Tuning a nanobody against the chaperone SecB

This site on SecB, the protein-export chaperone from Paenibacillus, poses a mixed chemical problem. A strand, a loop and a helix present hydrophobic side chains among charged ones, and a binder has to cover the former without stranding the latter away from water.

The target sequence is: MLAAIQLKHYYVSNIQFKYSPDSEDIQNKNVEFSHDINYGEDDNVTVILSCKISDDAGLLLDVTLIGYFEVTFDGEDEEKRGYNVKDLCERNTLSILFPYLRSTISDVSVKANTEPIILPTINIVQLIEEQKERIVEEQKERDSETSL

The starting nanobody is: QVQLVESGGGSVQAGGSLRLSCVASGDTLNIAAMGWFRQAPGKEREGVAALLTRSGTTYYADSVKGRFTVSLDNAKNTVYLQMNSLKPEDTALYYCAAWGVTGATPGGIKLRLYWGQGTQVTVSA

Predicted structure:
């Protein structure tokens, strides 16, 4: 057992919704997603996950979740485990927390009774993981070129 | 900024085929996913097909599985939708969409959704 990652609890720390009669055209909406991980004391990890949907005509839907995770380490090589746990946290905390963000966005849209959110057919978590892998690979390639 | 331009729409009889194209320009190196949506008159816009640009993983709506194929030509920044065995209920305005990475930090990423103008597909009985 390399490490165990458990969600202790989460909060919806921000919900903001504004609707304007001029914001009927969903095809012009800006969708922003952001994710941030903070490594705390005593193997506590805090994850901030947000989605912001906006347009130039006054539509705003902005949701932020804060997730609190506990990571349990076993073994003597904490520095090597710290590196492995960091990679694991970046992938697994997103996978664990994202369904709650998706549910909150859906709930707000339903209560607003404005336009039903048709969730994309793609797996956003997989998309994010693939792009993070691309960024890491590109940095390794740069490091190899400069070490020549 | 990413710009998307669709082409290949038109009229066809039931059972026929069409191939849609969507060319991306602008910040194309950061396109993470591309796909197709459609909107029939009086209906809500629905996802049809999509793919992730790095892995090639594809997604399809149940109504088009086995009939439609999405593919990507990375060299041309072009996503295709091959539509076979077309039915009158496939009649719709078809939109290209793309998810672009607009920011990346350690443990963080930003995505933005871009849309094309749409291309009409009409399938007559």
């Amino acid at each position: 057992m390399l490490a165990a990652i458990q969600l202790k609890h989460y909060y919806v720390s921000n919900i903001q919704f504004k609707y304007s009669p001029d914001s009927e055209d969903i095809q012009n909406k800006n969708v922003e997603f952001s994710h941030d991980i903070n490594y705390g004391e005593d193997d506590n990890v805090t994850v901030i996950l947000s989605c912001k949907i906006s347009d130039d005509a006054g539509l705003l839907l902005d949701v932020t979740l804060i997730g609190y995770f506990e990571v349990t380490f076993d073994g003597e090589d904490e520095e090597k485990r710290g590196y492995n746990v960091k990679d694991l946290c970046e992938r697994n905390t997103l996978s664990i927390l994202f369904p709650y963000l998706r549910s909150t966005i859906s709930d707000v849209s339903v209560k607003a009774n404005t336009e039903p959110i048709i969730l994309p057919t793609i797996n956003i978590v997989q998309l994010i993981e693939e792009q993070k892998e691309r960024i890491v690979e590109e940095q390794k390639e740069r490091d190899s070129e400069t070490s020549l | 900024q990413v710009q998307l331009v669709e082409s290949g729409g038109g009229s066809v009889q039931a059972g026929g085929s069409l191939r849609l194209s969507c060319v991306a320009s602008g910040d194309t190196l950061n396109i993470a996913a591309m796909g197709w949506f459609r909107q029939a008159p009086g209906k809500e816009r629905e996802g049809v097909a999509a793919l992730l640009t790095r892995s090639g993983t594809t997604y399809y709506a149940d109504s088009v599985k086995g009939r439609f194929t999405v593919s990507l030509d990375n060299a041309k920044n072009t996503v295709y939708l091959q539509m076979n065995s077309l039915k009158p209920e496939d009649t719709a305005l078809y939109y290209c969409a793309a998810w672009g990475v607009t920011g990346a930090t350690p443990g963080g990423i930003k995505l933005r959704l871009y849309w094309g103008q749409g291309t009409q597909v009409t399938v007559s009985a």

Numbering runs sequentially along each chain, with no antibody scheme. All structures and outcomes here are computed predictions, and none has been confirmed by experiment.

Round 1 makes the nanobody swaps Y59→L + G107→K. In CDR2, Y59 lies against target T121, I122 and N123, hydrogen bonding to Q126 and the N123 backbone. In CDR3, G107 only grazes the target around H35 and D36. Predicted binding is improved, and both swaps are carried forward. The pose shifts: K107 pairs its backbone with target H35 and forms a salt bridge with D36, while binder I109 gains a backbone bond to target F33. Since L59 makes little contact, the gain probably comes from this strand pairing.

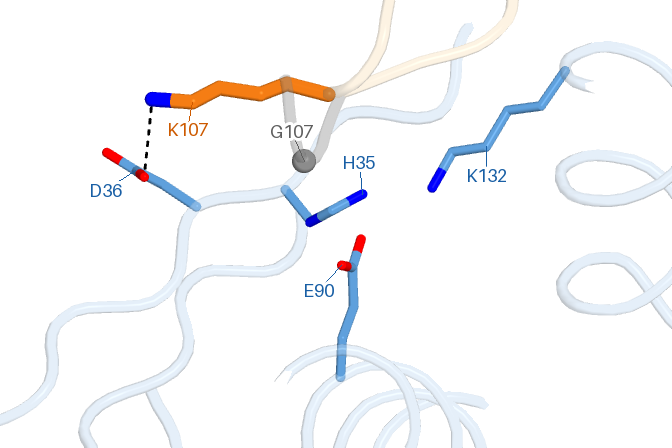
G107→K beside target H35, D36, E90 and K132, with the old side chain gray, the new one orange and target residues blue. Each close-up shows one of several predicted models, with close polar atoms joined by dashes; only those that persist from model to model count as bonds in the text.

Round 2 tries N30→G + R54→Y. The binder's N30, in CDR1, hydrogen bonds to target R134, and R54, in CDR2, rests on target E130 and R134 and pairs with E137. Predicted binding is essentially unchanged, so neither swap is kept. G30 loses steady contact, and Y54 retains the packing without the salt bridge, suggesting that these polar links contribute little.

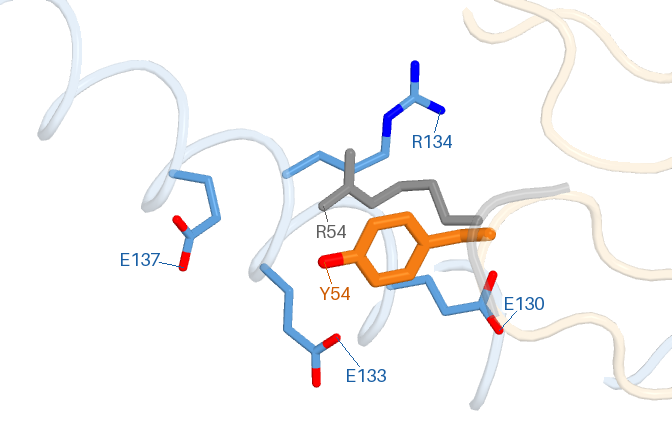
R54→Y with target E130, E133, R134 and E137.

Round 3 brings L29→V + L113→M. The backbone of L29, in CDR1, bonds to target R134, while L113, in CDR3, pairs backbones with target K29 and touches P120. Predicted affinity stays about level, and the best design so far stands. V29 has no stable contact, but M113 preserves the backbone pairing, which may be why little changes.

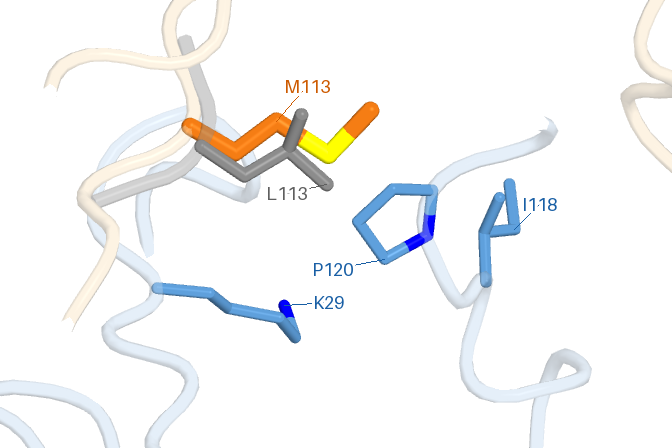
L113→M with target K29, I118 and P120.

Round 4 combines L59→Y + L113→W, replacing the leucine that skims target T121 and I122 and the one beside K29 and P120. The result is expected to be a stronger binder and becomes the best design so far. Y59 recovers its original packing and hydrogen bonds. W113 keeps the backbone bond and spreads its ring over target K29, V31, L119 and P120, a largely nonpolar surface. Either aromatic, or both, could account for the gain.

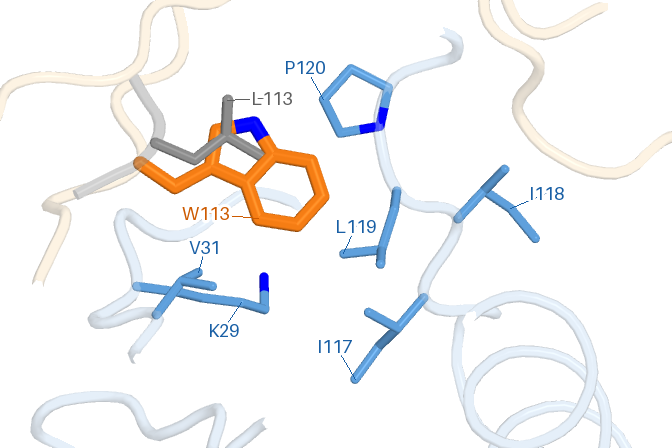
L113→W with target K29, V31 and I117 through P120.

Round 5 tests T57→Q + Y59→L in CDR2. Both original residues hydrogen bond to target Q126, and Y59 also covers T121 through N123. Predicted affinity decreases sharply, and the pair is dropped. Q57 scarcely reaches Q126, and L59 touches target I122 and N123 without the tyrosine's hydrogen bonds. Losing these neighboring polar anchors together is the likely cost.

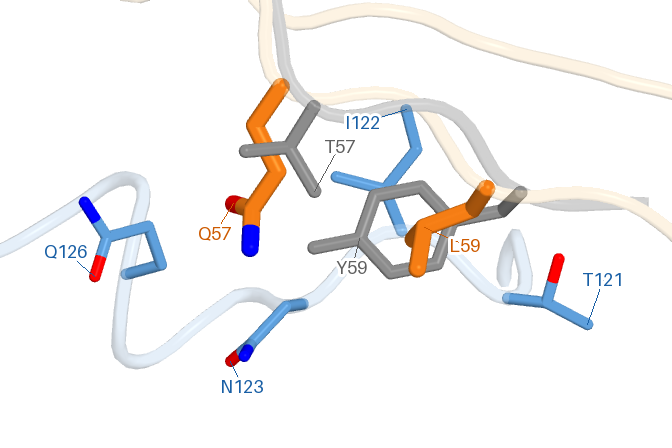
T57→Q + Y59→L with target T121, I122, N123 and Q126.

Round 6 makes A50→D + L52→I, also in CDR2. A50 just brushes target I122, while L52 nestles among I122, Q126, L127 and E130. This is a far poorer predicted binder and is not kept. D50 puts a carboxylate against hydrophobic I122, and I52 loses touch with I122 and E130. A desolvated charge and an ill-fitting β-branch are both plausible causes.

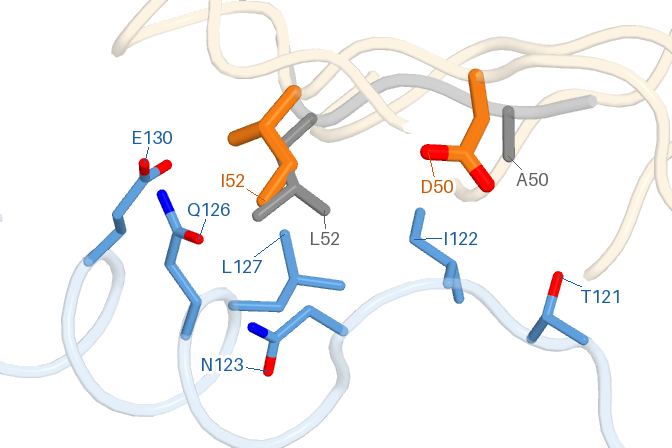
A50→D + L52→I with target T121 through N123, Q126, L127 and E130.

Round 7 introduces P106→T + I109→R in CDR3. The P106 backbone bonds to target K132, and I109 pairs backbones with target F33 while its side chain meets F33, I128 and Q131. Predicted binding is greatly reduced, and the swaps are discarded. The variant cannot be placed reliably, so there are no new contacts to interpret, though arginine may well be unsuited to so nonpolar a spot.

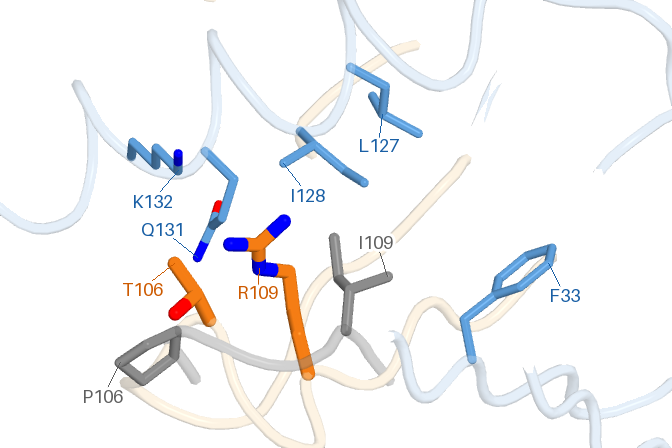
P106→T + I109→R with target F33, L127, I128, Q131 and K132.

Round 8 pairs R54→Y + L111→S. R54 contacts target E130, R134 and E137, and L111, in CDR3, pairs backbones with target V31 and leans on V31 and F33. The swaps are expected to hurt badly and are set aside. Y54 still lies along the helix, and S111 hydrogen bonds to the V31 backbone but gives up the hydrophobic packing. Because Y54 is tolerated in round 2, serine is the likelier cause.

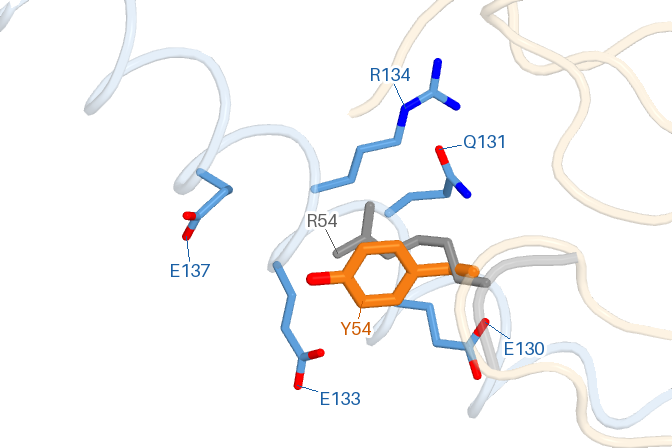
R54→Y with target E130, Q131, E133, R134 and E137.

Round 9 tries G108→N + I109→E. In CDR3, G108 passes lightly over target F33 through H35, while I109 sits against F33, I128 and Q131. Predicted affinity decreases steeply, so neither is retained. N108 adds hydrogen bonds to target E32, S34 and the F33 backbone, and E109 forms a salt bridge with K132 but leaves the F33 side chain. The polar gains apparently cannot repay the lost packing, or perhaps the loss of glycine's flexibility.

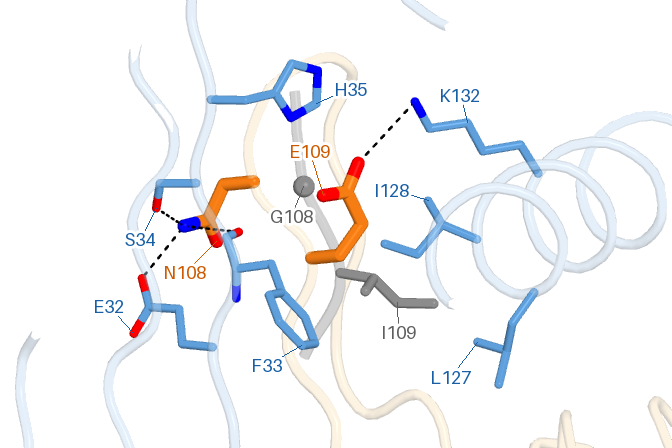
G108→N + I109→E with target E32 through H35, L127, I128 and K132.

Round 10 makes L111→M + Y114→I in CDR3, where L111 contacts target V31 and F33 and Y114 rests on N28. Predicted binding is about the same, and the best design so far remains. M111 keeps the backbone bond and reaches target F33 and L127, while I114 hardly meets N28. Methionine seems an adequate hydrophobic substitute, and the N28 contact looks dispensable.

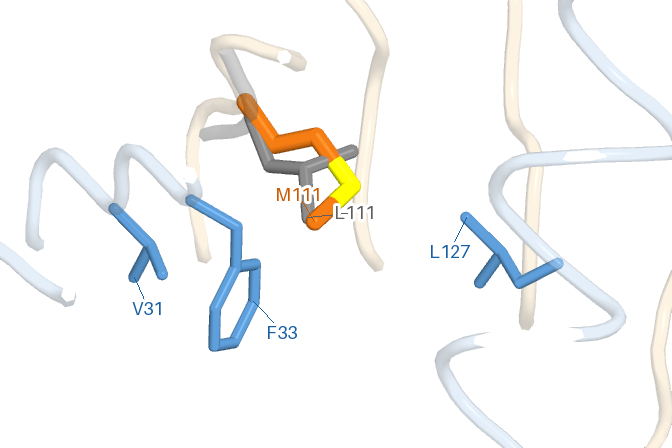
L111→M with target V31, F33 and L127.

Round 11 tests L52→F + Y59→W. L52 lies between target I122 and the helix, and Y59 spans T121 through N123 and bonds to Q126. The variant is expected to be a much weaker binder and is dropped. F52 trades target E130 for N123, while W59 holds only T121 and has no hydrogen bonds to the target. The larger side chains may not fit side by side.

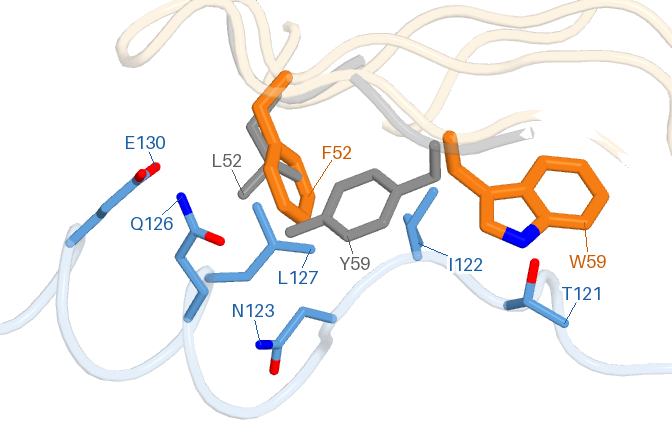
L52→F + Y59→W with target T121 through N123, Q126, L127 and E130.

Round 12 applies L52→Y + Y59→D to the same two residues, which share target I122 and Q126. Predicted binding is strongly reduced, and neither swap stays. Y52 keeps most of the packing and bonds to the target N123 backbone, but D59 makes no lasting contact. Aspartate is probably too short and polar to replace the ring, though Y52 may share the blame.

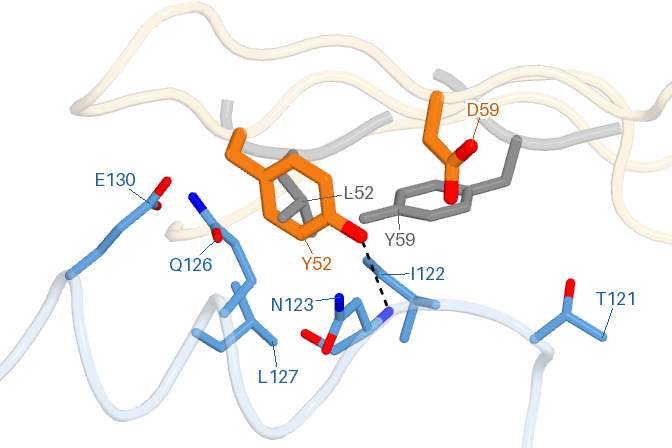
L52→Y + Y59→D with target T121 through N123, Q126, L127 and E130.

Round 13 brings R54→G + I109→L. R54 reaches target E130, R134 and E137, and I109 touches F33, I128 and Q131. This is a poorer predicted binder and is not adopted. G54 lets go of the helix, and L109 keeps its backbone bond but shifts its packing from target F33 to L127. Either could matter, since even tyrosine at binder position 54 maintains helix contact.

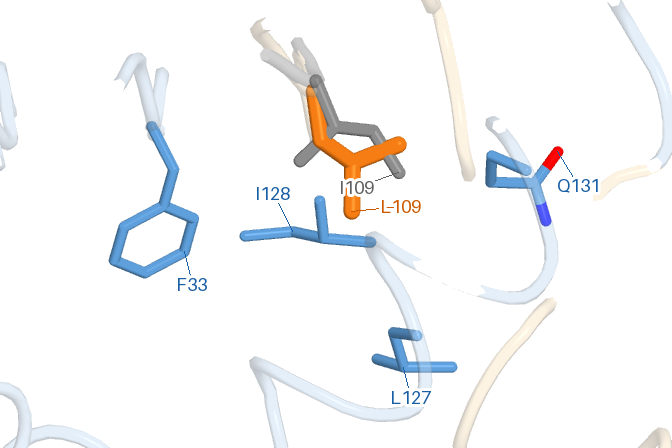
I109→L with target F33, L127, I128 and Q131.

Round 14 combines L111→M + R112→N. L111 sits on target V31 and F33, while its CDR3 neighbor R112 touches target N28, hydrogen bonds to target N30 and forms a salt bridge with D56. Predicted affinity decreases, and the swaps are left behind. M111 packs as in round 10, where it is tolerated, whereas N112 only skims the strand, so the lost arginine contacts are the probable cause.

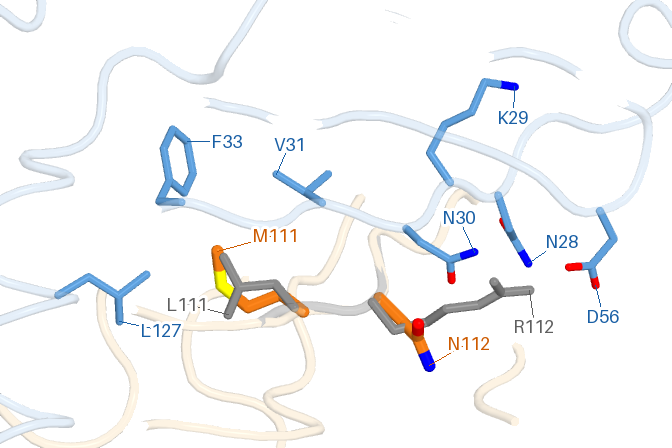
L111→M + R112→N with target N28 through V31, F33, D56 and L127.

Round 15 tries A50→V + I109→Q. A50 has a glancing contact with target I122, and I109 lies among F33, I128 and Q131. The pair is expected to hurt severely and is discarded. No trustworthy pose emerges, so contacts cannot explain the result. Crowding at binder position 50 and polarity at 109 are both possibilities.

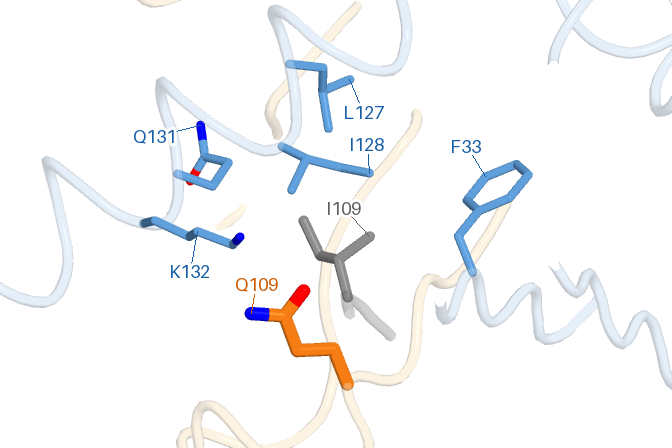
I109→Q, laid onto the earlier design's pose, with target F33, L127, I128, Q131 and K132.

Round 16 makes T57→Q + I109→N. T57 hydrogen bonds to target Q126, and I109 links target F33 to the helix. Predicted binding is much reduced, and neither is kept. Q57 loses its hydrogen bond, and N109 retains the backbone pairing but packs only against target I128. Both losses recall earlier rounds, and both may contribute.

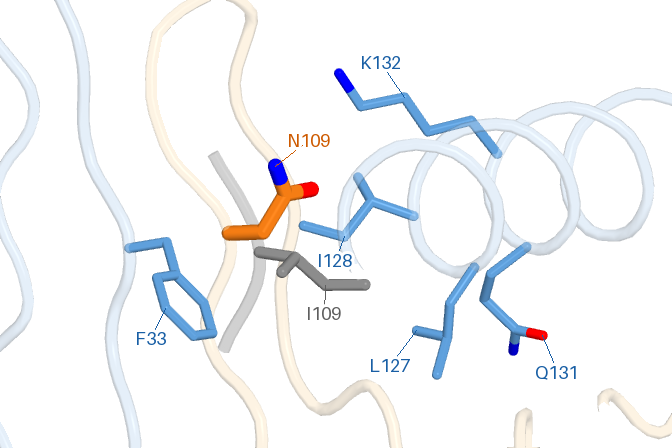
I109→N with target F33, L127, I128, Q131 and K132.

Round 17 tests L52→Y + K107→Q. L52 contacts target I122, Q126, L127 and E130, while K107 bonds to H35 through its backbone and to D36 through its charge. The variant is a far poorer predicted binder and is set aside. Y52 gains a bond to the target N123 backbone but leaves L127, and Q107 keeps the H35 bonds without the salt bridge. Extra bulk and lost charge are both reasonable explanations.

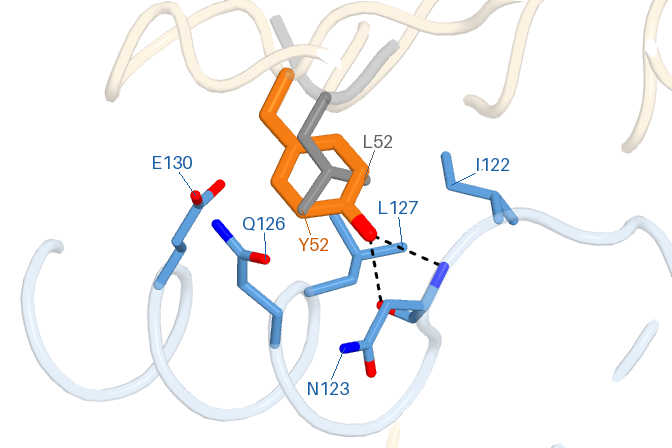
L52→Y with target I122, N123, Q126, L127 and E130.

The best design overall comes from round 4. It differs from the start only by G107→K + L113→W and is expected to be a much stronger binder, with a confidently modelled interface.

Its sequence is: QVQLVESGGGSVQAGGSLRLSCVASGDTLNIAAMGWFRQAPGKEREGVAALLTRSGTTYYADSVKGRFTVSLDNAKNTVYLQMNSLKPEDTALYYCAAWGVTGATPKGIKLRWYWGQGTQVTVSA

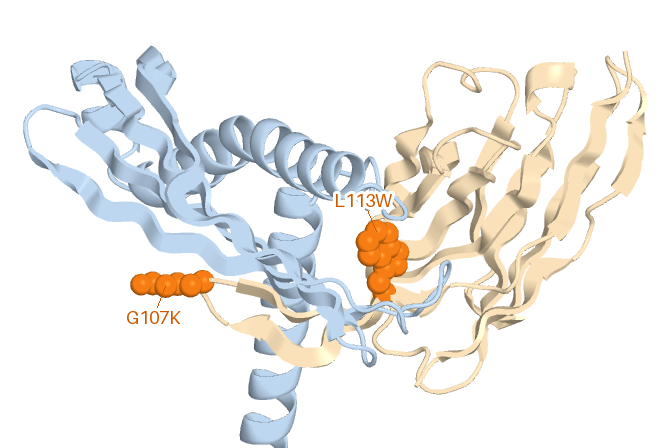
The final complex, with the target pale blue, the binder pale orange and the side chains from G107→K + L113→W as orange spheres.

The predictions favor a CDR3 that runs along the target's strand, with binder residues 107, 109, 111 and 113 pairing backbones with target H35, F33, V31 and K29. Because swaps come in pairs, the preference at each position is an inference. The strand appears to want isoleucine at binder position 109, leucine or methionine at 111 and a broad aromatic at 113, with binder K107 and R112 supplying positive charge to target D36 and D56. Binder W99, never varied, covers the hydrophobic surface around target F33, I122 and L127.

In CDR2, the predictions favor a small alanine at 50, leucine at 52, and threonine at 57 and tyrosine at 59 to hydrogen bond with target Q126, while binder position 54 accepts arginine or tyrosine against the helix. They argue against polar side chains at binder positions 109 and 111, rings or β-branching at 52, replacing Y59, and trading hydrophobic packing for extra hydrogen bonds.